Q: The target is low molecular weight phosphotyrosine protein phosphatase: MAQGSGKSVLFVCLGNICRSPIAEAVFRKLVTDAGTSKEWSIDSAATSDWNVGSSPDSRALKCLKSHGIETAHRAQQITRDDFLSYDYILCMDESNLRDLKRKGSQVQNSKAKIELLGSYDPQKKLIIEDPYYGRDEDFETVYQQCIRCCKSFLERT

The starting nanobody is: QVQLVESGGGLVQPGGSLRLSCAASGFTFEDYYMNWYRQVPGQGLEWVTSINLNSRAVYADSVKGRFTVSRDNPKSTVSLQMNSLKPEDTGVYYCMAVDYVYVSDNHWGQGTQVTVSS

Predicted starting complex, target first:
Amino acid sequence: MAQGSGKSVLFVCLGNICRSPIAEAVFRKLVTDAGTSKEWSIDSAATSDWNVGSSPDSRALKCLKSHGIETAHRAQQITRDDFLSYDYILCMDESNLRDLKRKGSQVQNSKAKIELLGSYDPQKKLIIEDPYYGRDEDFETVYQQCIRCCKSFLERT
Amino acid sequence: QVQLVESGGGLVQPGGSLRLSCAASGFTFEDYYMNWYRQVPGQGLEWVTSINLNSRAVYADSVKGRFTVSRDNPKSTVSLQMNSLKPEDTGVYYCMAVDYVYVSDNHWGQGTQVTVSS
Repeated sequence: MAQGSGKSVLFVCLGNICRSPIAEAVFRKLVTDAGTSKEWSIDSAATSDWNVGSSPDSRALKCLKSHGIETAHRAQQITRDDFLSYDYILCMDESNLRDLKRKGSQVQNSKAKIELLGSYDPQKKLIIEDPYYGRDEDFETVYQQCIRCCKSFLERT
Repeated sequence: QVQLVESGGGLVQPGGSLRLSCAASGFTFEDYYMNWYRQVPGQGLEWVTSINLNSRAVYADSVKGRFTVSRDNPKSTVSLQMNSLKPEDTGVYYCMAVDYVYVSDNHWGQGTQVTVSS
């Protein structure tokens, strides 16, 4: 009975400073507002080690704050254990997906379902583009995609 | 009310070790990101390490490999094991807590002094 109430999701992008921290913070707020936060383990990580220890990009923090959301997240790299620990690993683009499926195939008895977060978007915007070289408006686009996808994901799980 | 109390500081020789502890009360400890910061004499406040809700830790480059942070959610404590201490590690170490969803002003402890000197 307790087995069916524990769920886990890891949001993943390349650097864990722009996209996946937004997705994590959005999903955490959604489950908290729904009163179901204790049913979930939620985190985010990077495929690379480039930004480990860094706070999210200031533009991501600004975007989240304009929607009443803050985070103290610091970037971390995905590990082999994550493929054994998480029910879902949800990533942002095809490059993330290819890398994660390659890494996951090297882990015996991996339980994680590795999917694009955008596959949950009712608007069929499959790819959540990296806003790093973009403008503040690109971060808002990422936020809106994450809201739609996380709501749909929560409904189906 | 929220309270964070650091302990375990002291005087130690270079190469020595110390273990800091931070006891928390007045909030749901497992819902908080826990952090260690330090105030080094003549410098600003420096982030040392964070440990998230899943006990996953990240470290500043200056302490990586020497310091280990851990949390004990049932006891509402966070600990910092400091090995191979250097004079540069001298400072006041602060425990800091941040709610991951309903962020308000950060909650800070009073600090504990660490002095690394011959």

A: All structures and outcomes here are computed predictions, which real binding may not follow.

Q: Numbering each chain sequentially, the first step changes the nanobody's Tyr33 to Arg in CDR1 and Tyr100 to Gln in CDR3. What happens?

A: The pair comes out ahead in the prediction and becomes the current lead. Tyr33 hydrogen-bonds to the target's Glu24 and rests against Ala72 and His73. Arg33 still touches Ala72 but bonds to its backbone instead of Glu24. Gln100, like the tyrosine, lies against the target's Arg28, while the binder's Asn54 loses a backbone bond with Ile42. Neither mutation can be credited alone.

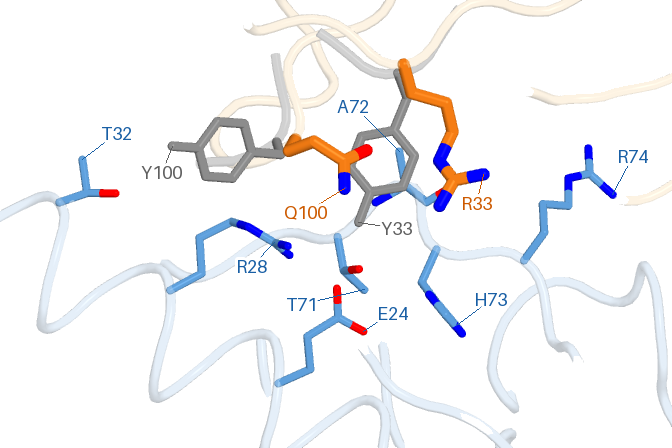
Tyr33 to Arg and Tyr100 to Gln near target Glu24, Arg28, Ala72 and His73, with old side chains gray, new ones orange and target residues blue. The close-ups each come from a single predicted structure, whose polar contacts are dashed; the text goes by what most predictions agree on, which may be fewer bonds.

Q: What about Val103 to Thr, in CDR3?

A: This comes out ahead and is kept. Valine lies along the target's Glu70, Thr71 and Ala72, with a backbone hydrogen bond to Glu70. Threonine keeps that bond and adds another to Glu70, so a hydroxyl on a similar shape probably explains the gain. The binder's Gln100 also gains a bond to Thr71, and Asn54 recovers its bond to Ile42, though Arg56 loses one to Gln76.

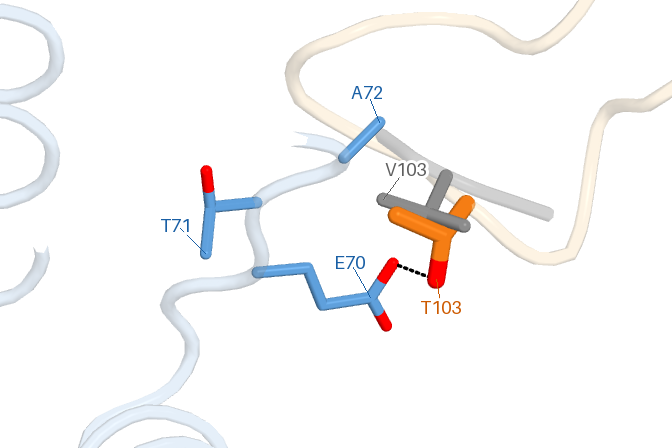
Val103 to Thr beside target Glu70, Thr71 and Ala72.

Q: And Val101 to Leu, in the same loop?

A: It falls far behind the current lead. Valine only grazes the target's Arg28 and Glu70, yet with leucine the nanobody cannot be placed reliably. Such faint contacts do not explain the loss.

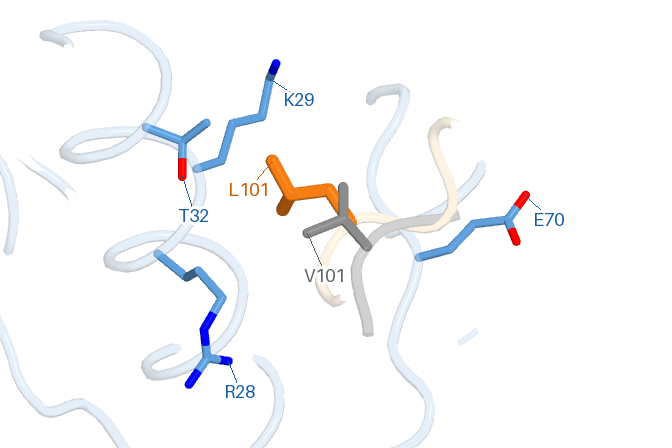
Val101 to Leu near target Arg28, Lys29, Thr32 and Glu70.

Q: How does Val98 to Leu, also in CDR3, fare?

A: The prediction puts it far behind. Valine sits against the target's Ala72, whereas leucine leaves the complex uncertain. A longer side chain may not fit that close contact.

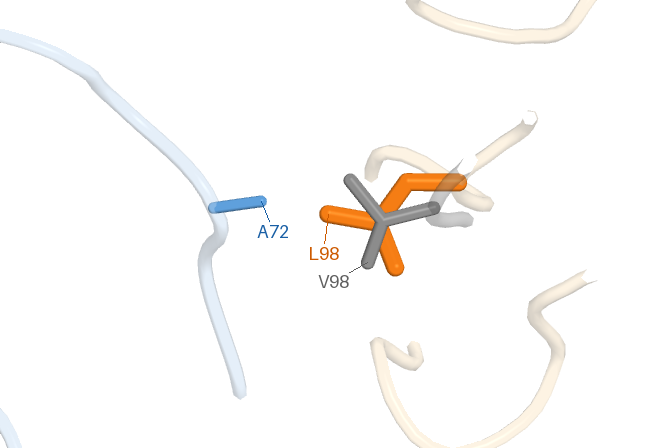
Val98 to Leu beside target Ala72.

Q: What does Tyr102 to Ile do in CDR3?

A: It comes out far behind. Tyrosine just brushes the target's Glu70, and isoleucine gives no dependable binding position. The ring might support the loop's shape, but the contacts leave the cause open.

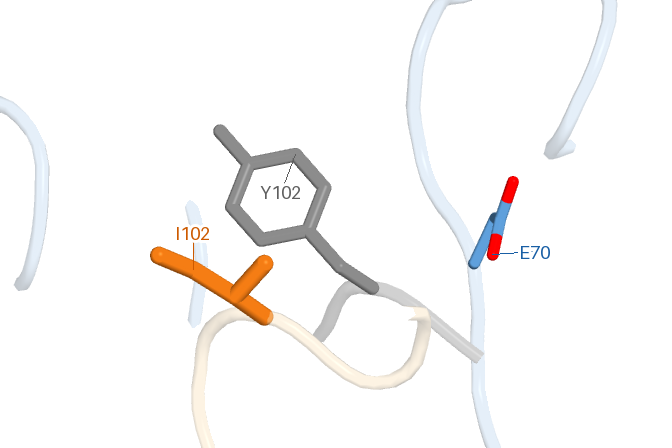
Tyr102 to Ile near target Glu70.

Q: In CDR2, what comes of Asn52 to Arg?

A: The design drops far behind. Asparagine hydrogen-bonds to Asp43 on a target strand, and with arginine no convincing complex emerges. A positive charge might seem to suit aspartate, but arginine is probably too long for this spot.

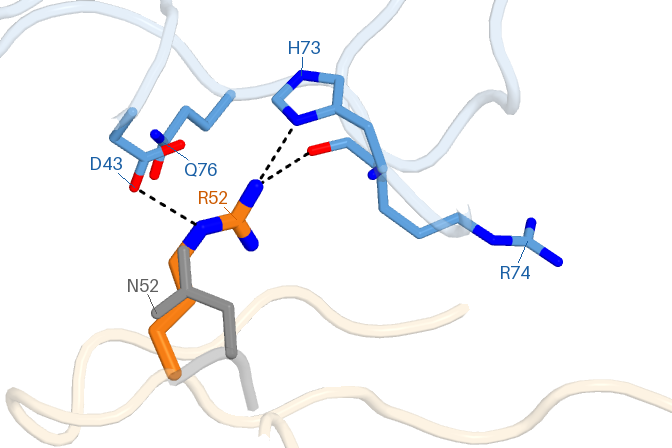
Asn52 to Arg near target Asp43, His73, Arg74 and Gln76.

Q: And Asp99 to Ser, in CDR3?

A: That ends up far behind in the prediction. Aspartate makes only glancing contact with the target's Ala72, so the interface offers no clear reason why serine leaves the nanobody's placement in doubt.

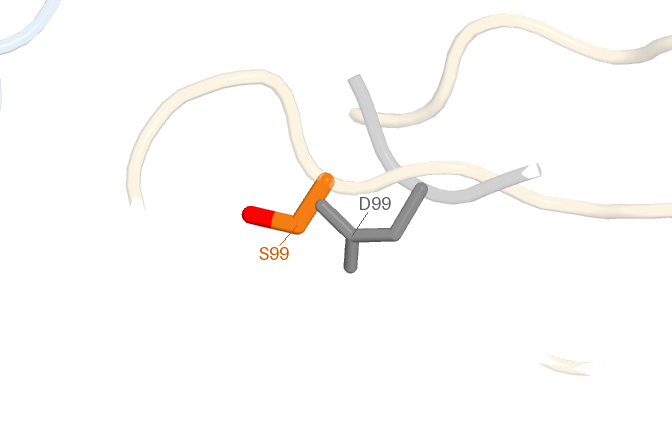
Asp99 to Ser, with no target residue close enough to be drawn.

Q: What about Asn106 to Lys, near the end of CDR3?

A: It comes out ahead and becomes the current lead. Neither residue touches the target consistently, and the framework's Tyr37 loses a hydrogen bond to the target's Arg74. The contacts do not account for the gain, which could involve charge or loop shape.

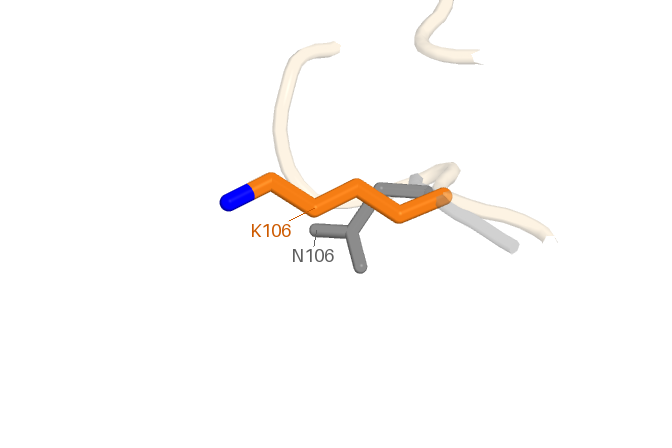
Asn106 to Lys, with no target residue close enough to be drawn.

Q: How does Val98 to Lys compare?

A: It lands far behind. Valine's contact with the target's Ala72 gives way to an unresolved complex, as with leucine. Since a longer nonpolar residue and a longer charged one both fare badly, compactness probably matters here.

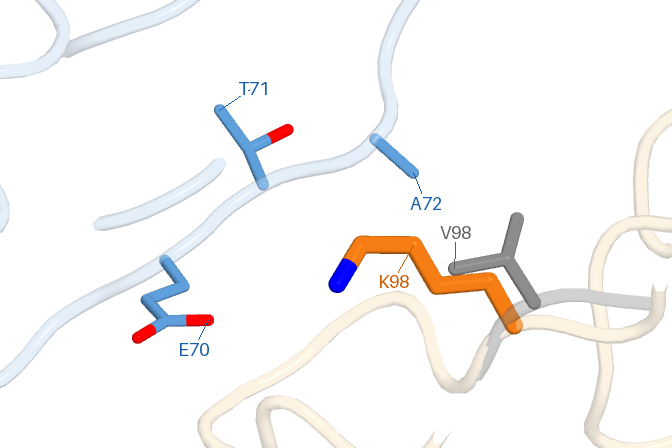
Val98 to Lys near target Glu70, Thr71 and Ala72.

Q: The next step combines Arg56 to Ser in CDR2 with Tyr102 to Arg in CDR3. What is the result?

A: Together they come out far behind, with no trustworthy placement. Arg56 lies against the target's Gln76, hydrogen-bonds to the Gln77 backbone and forms a salt bridge with Asp82. Serine lacks that reach and charge. However, Tyr102, which skims the target's Glu70, has already proved sensitive, so either mutation could be responsible.

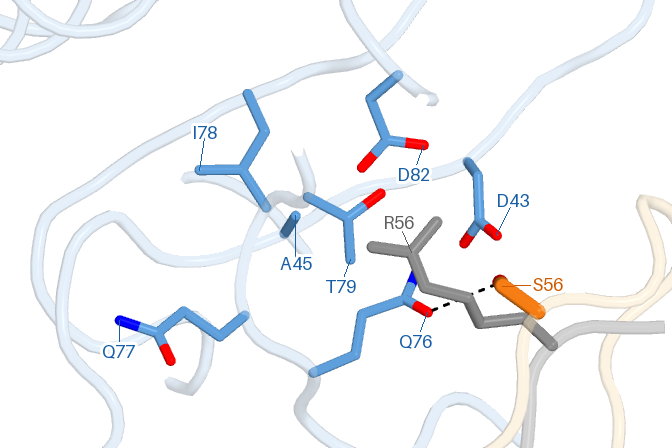
Arg56 to Ser near target Gln76, Gln77 and Asp82.

Q: What happens with Asn52 to Glu?

A: The prediction leaves it far behind. The nanobody's position becomes uncertain once a negative charge replaces the amide bonded to the target's Asp43. Repulsion is plausible, but arginine also fares badly, suggesting a need for a short, neutral partner.

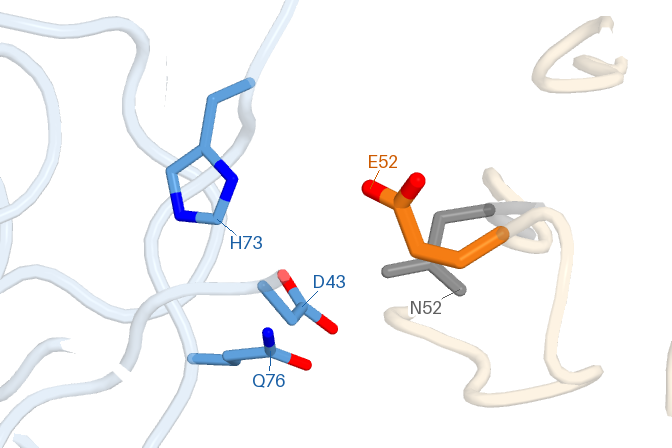
Asn52 to Glu near target Asp43, His73 and Gln76.

Q: And Arg33 to Trp, in CDR1?

A: This comes out far behind. Tryptophan rests against the target's Ala72 and His73 but loses arginine's hydrogen bond to the Ala72 backbone. Despite some new contacts elsewhere, the binder's Val98 leaves Ala72, Val58 leaves Gly53, and Asn54 loses a bond to Ser41. The bulky ring may disturb the surrounding fit.

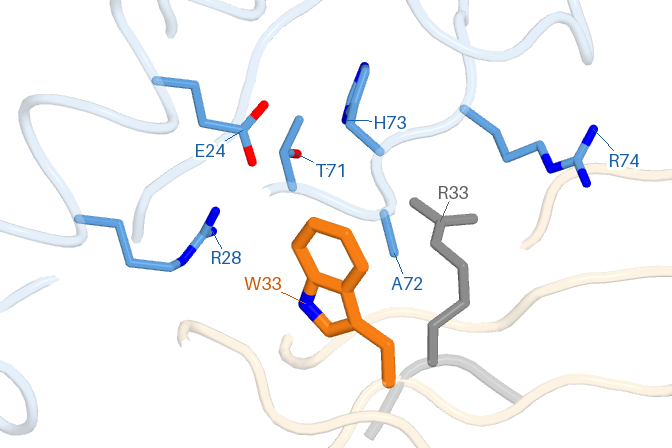
Arg33 to Trp near target Glu24, Ala72, His73 and Arg74.

Q: What about Arg33 to Gly?

A: Glycine falls behind, though less sharply than tryptophan. Arginine's contacts with the target's Ala72 and His73 vanish, and the binder's Gln100 loses its hold on Arg28 and Thr71. Both replacements forfeit the bond to the Ala72 backbone, which suggests that it helps.

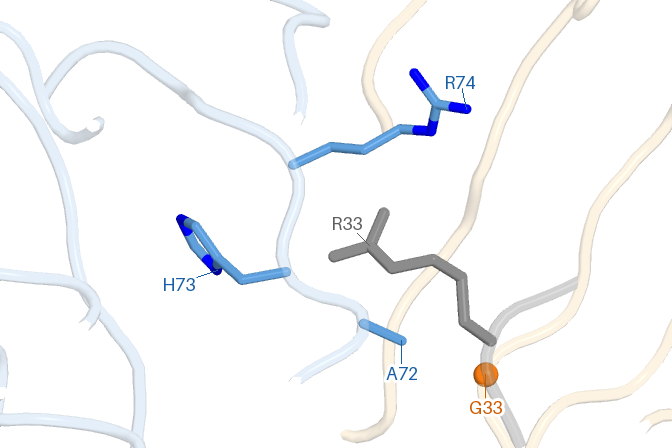
Arg33 to Gly beside target Ala72, His73 and Arg74.

Q: How does Arg56 to Asp fare?

A: It trails far behind the current lead, and the complex is poorly defined. Aspartate cannot form the salt bridge with the target's Asp82 and may repel it. It is also probably too short to replace arginine's contacts with Gln76 and Gln77.

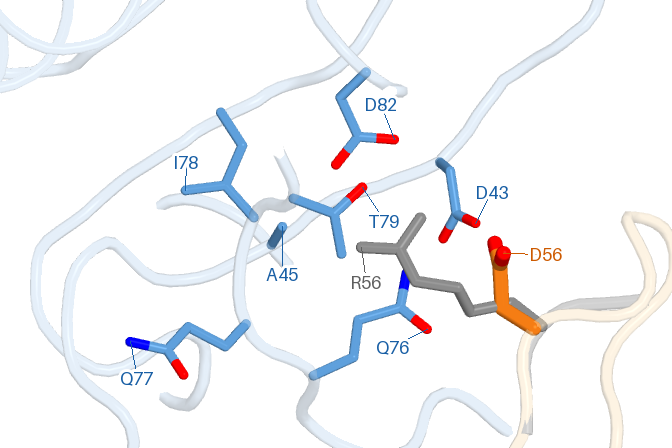
Arg56 to Asp, laid onto the earlier design's pose, near target Gln76, Gln77 and Asp82.

Q: What does Gln100 to Asn do?

A: It comes out far behind in the prediction. Glutamine lies against the target's Arg28 and Ala72, hydrogen-bonds to Thr71 and pairs backbone to backbone with Ala72. Asparagine only skims these residues, and new bonds to the target's Arg74 and Gln76 elsewhere do not compensate. The same amide on a chain one carbon shorter apparently cannot reach.

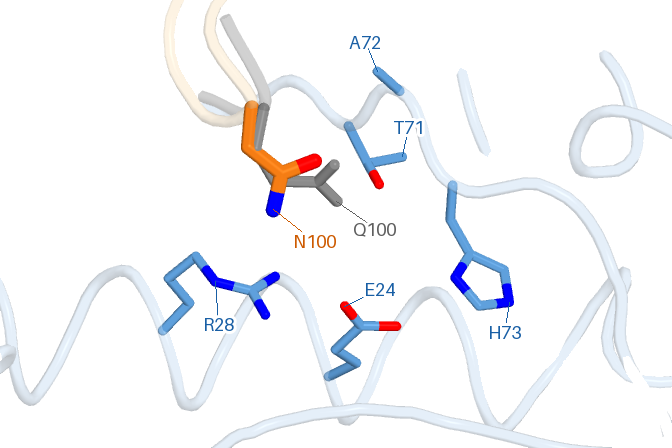
Gln100 to Asn near target Arg28, Thr71 and Ala72.

Q: And Arg56 to Asn together with Thr103 to His?

A: The pair finishes far behind, without a reliable placement. Asparagine lacks the charge for a salt bridge to the target's Asp82, while histidine swaps the small hydroxyl group bonded to Glu70 for a ring. Their separate effects cannot be told apart.

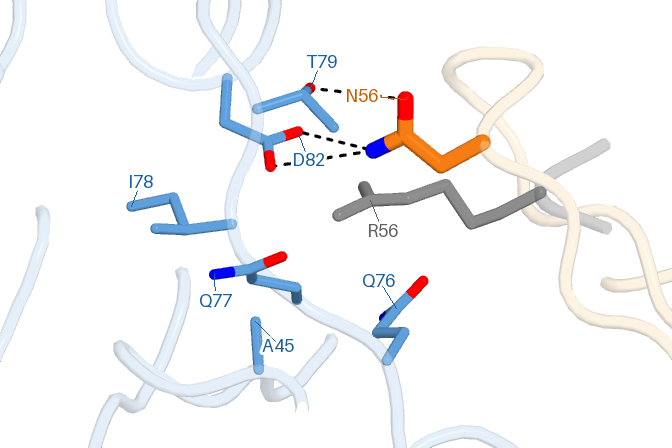
Arg56 to Asn near target Gln76, Gln77 and Asp82.

Q: What about Arg56 to His alone?

A: The prediction places it far behind, again with an uncertain complex. Histidine is shorter and mostly uncharged, so it probably cannot link the target's Gln77 backbone and Asp82 as arginine does. Even without a negative charge, losing this arginine is costly.

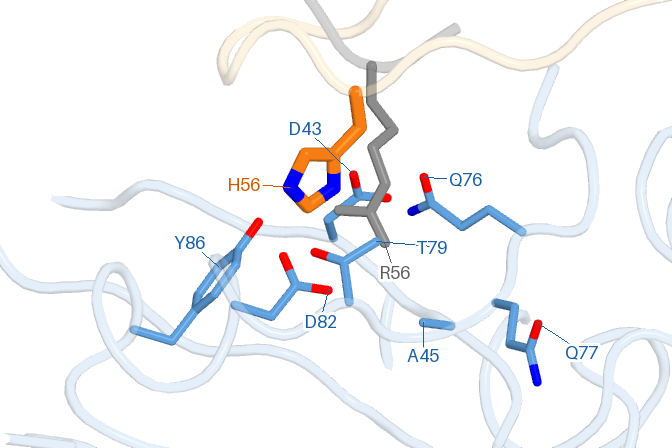
Arg56 to His near target Gln76, Gln77, Asp82 and Tyr86.

Q: How does Asp99 to His turn out?

A: It comes out ahead and is kept. Like aspartate, histidine only grazes the target's Ala72. The binder's Arg33 now leans against Arg74, and Tyr37 regains its bond to that residue, while Gln100 loses some contact with Ala72. The benefit looks indirect, and removing the charge is not a sufficient explanation, since serine falls far behind.

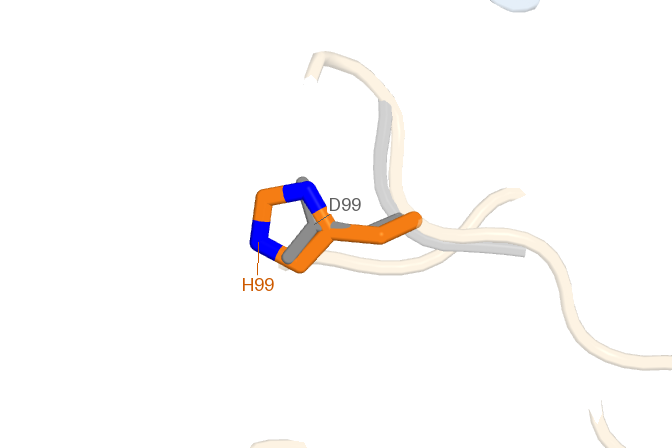
Asp99 to His, with no target residue close enough to be drawn.

Q: Which design is best overall?

A: This last lead, which comes out far ahead of the start and has a confidently predicted interface. It carries Tyr33 to Arg, Asp99 to His, Tyr100 to Gln, Val103 to Thr and Asn106 to Lys.

Its sequence is: QVQLVESGGGLVQPGGSLRLSCAASGFTFEDYRMNWYRQVPGQGLEWVTSINLNSRAVYADSVKGRFTVSRDNPKSTVSLQMNSLKPEDTGVYYCMAVHQVYTSDKHWGQGTQVTVSS

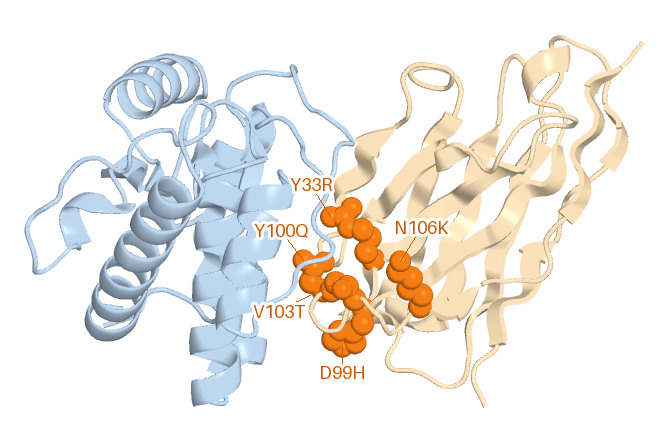
The whole final complex, with the target pale blue, the binder pale orange and side chains that differ from the start as orange spheres.

Q: What does this target want from a binder?

A: The predictions favor well-placed hydrogen bonds along the target's loop from Glu70 to Arg74. On the binder, that means a long donor, Arg33, for the Ala72 backbone; an amide with enough reach, Gln100, for Thr71; and a small hydroxyl residue, Thr103, for Glu70. Compact Val98 fits against Ala72.

In CDR2, they favor short, neutral Asn52 opposite the target's Asp43 and long, positive Arg56 reaching Gln77 and Asp82. The binder's Asn54 bonds to the strand from Ser41 to Asp43, while Tyr37, Trp47 and Val58 gather around the target's Arg74, although these positions are not varied.

The predictions argue against longer side chains at binder positions 52, 98 and 101, a shorter one at 100, tryptophan or glycine at 33, and replacing Arg56. They also favor His99, Tyr102 and Lys106 despite little or no target contact, so a lightly touching CDR3 residue should not be assumed free to change.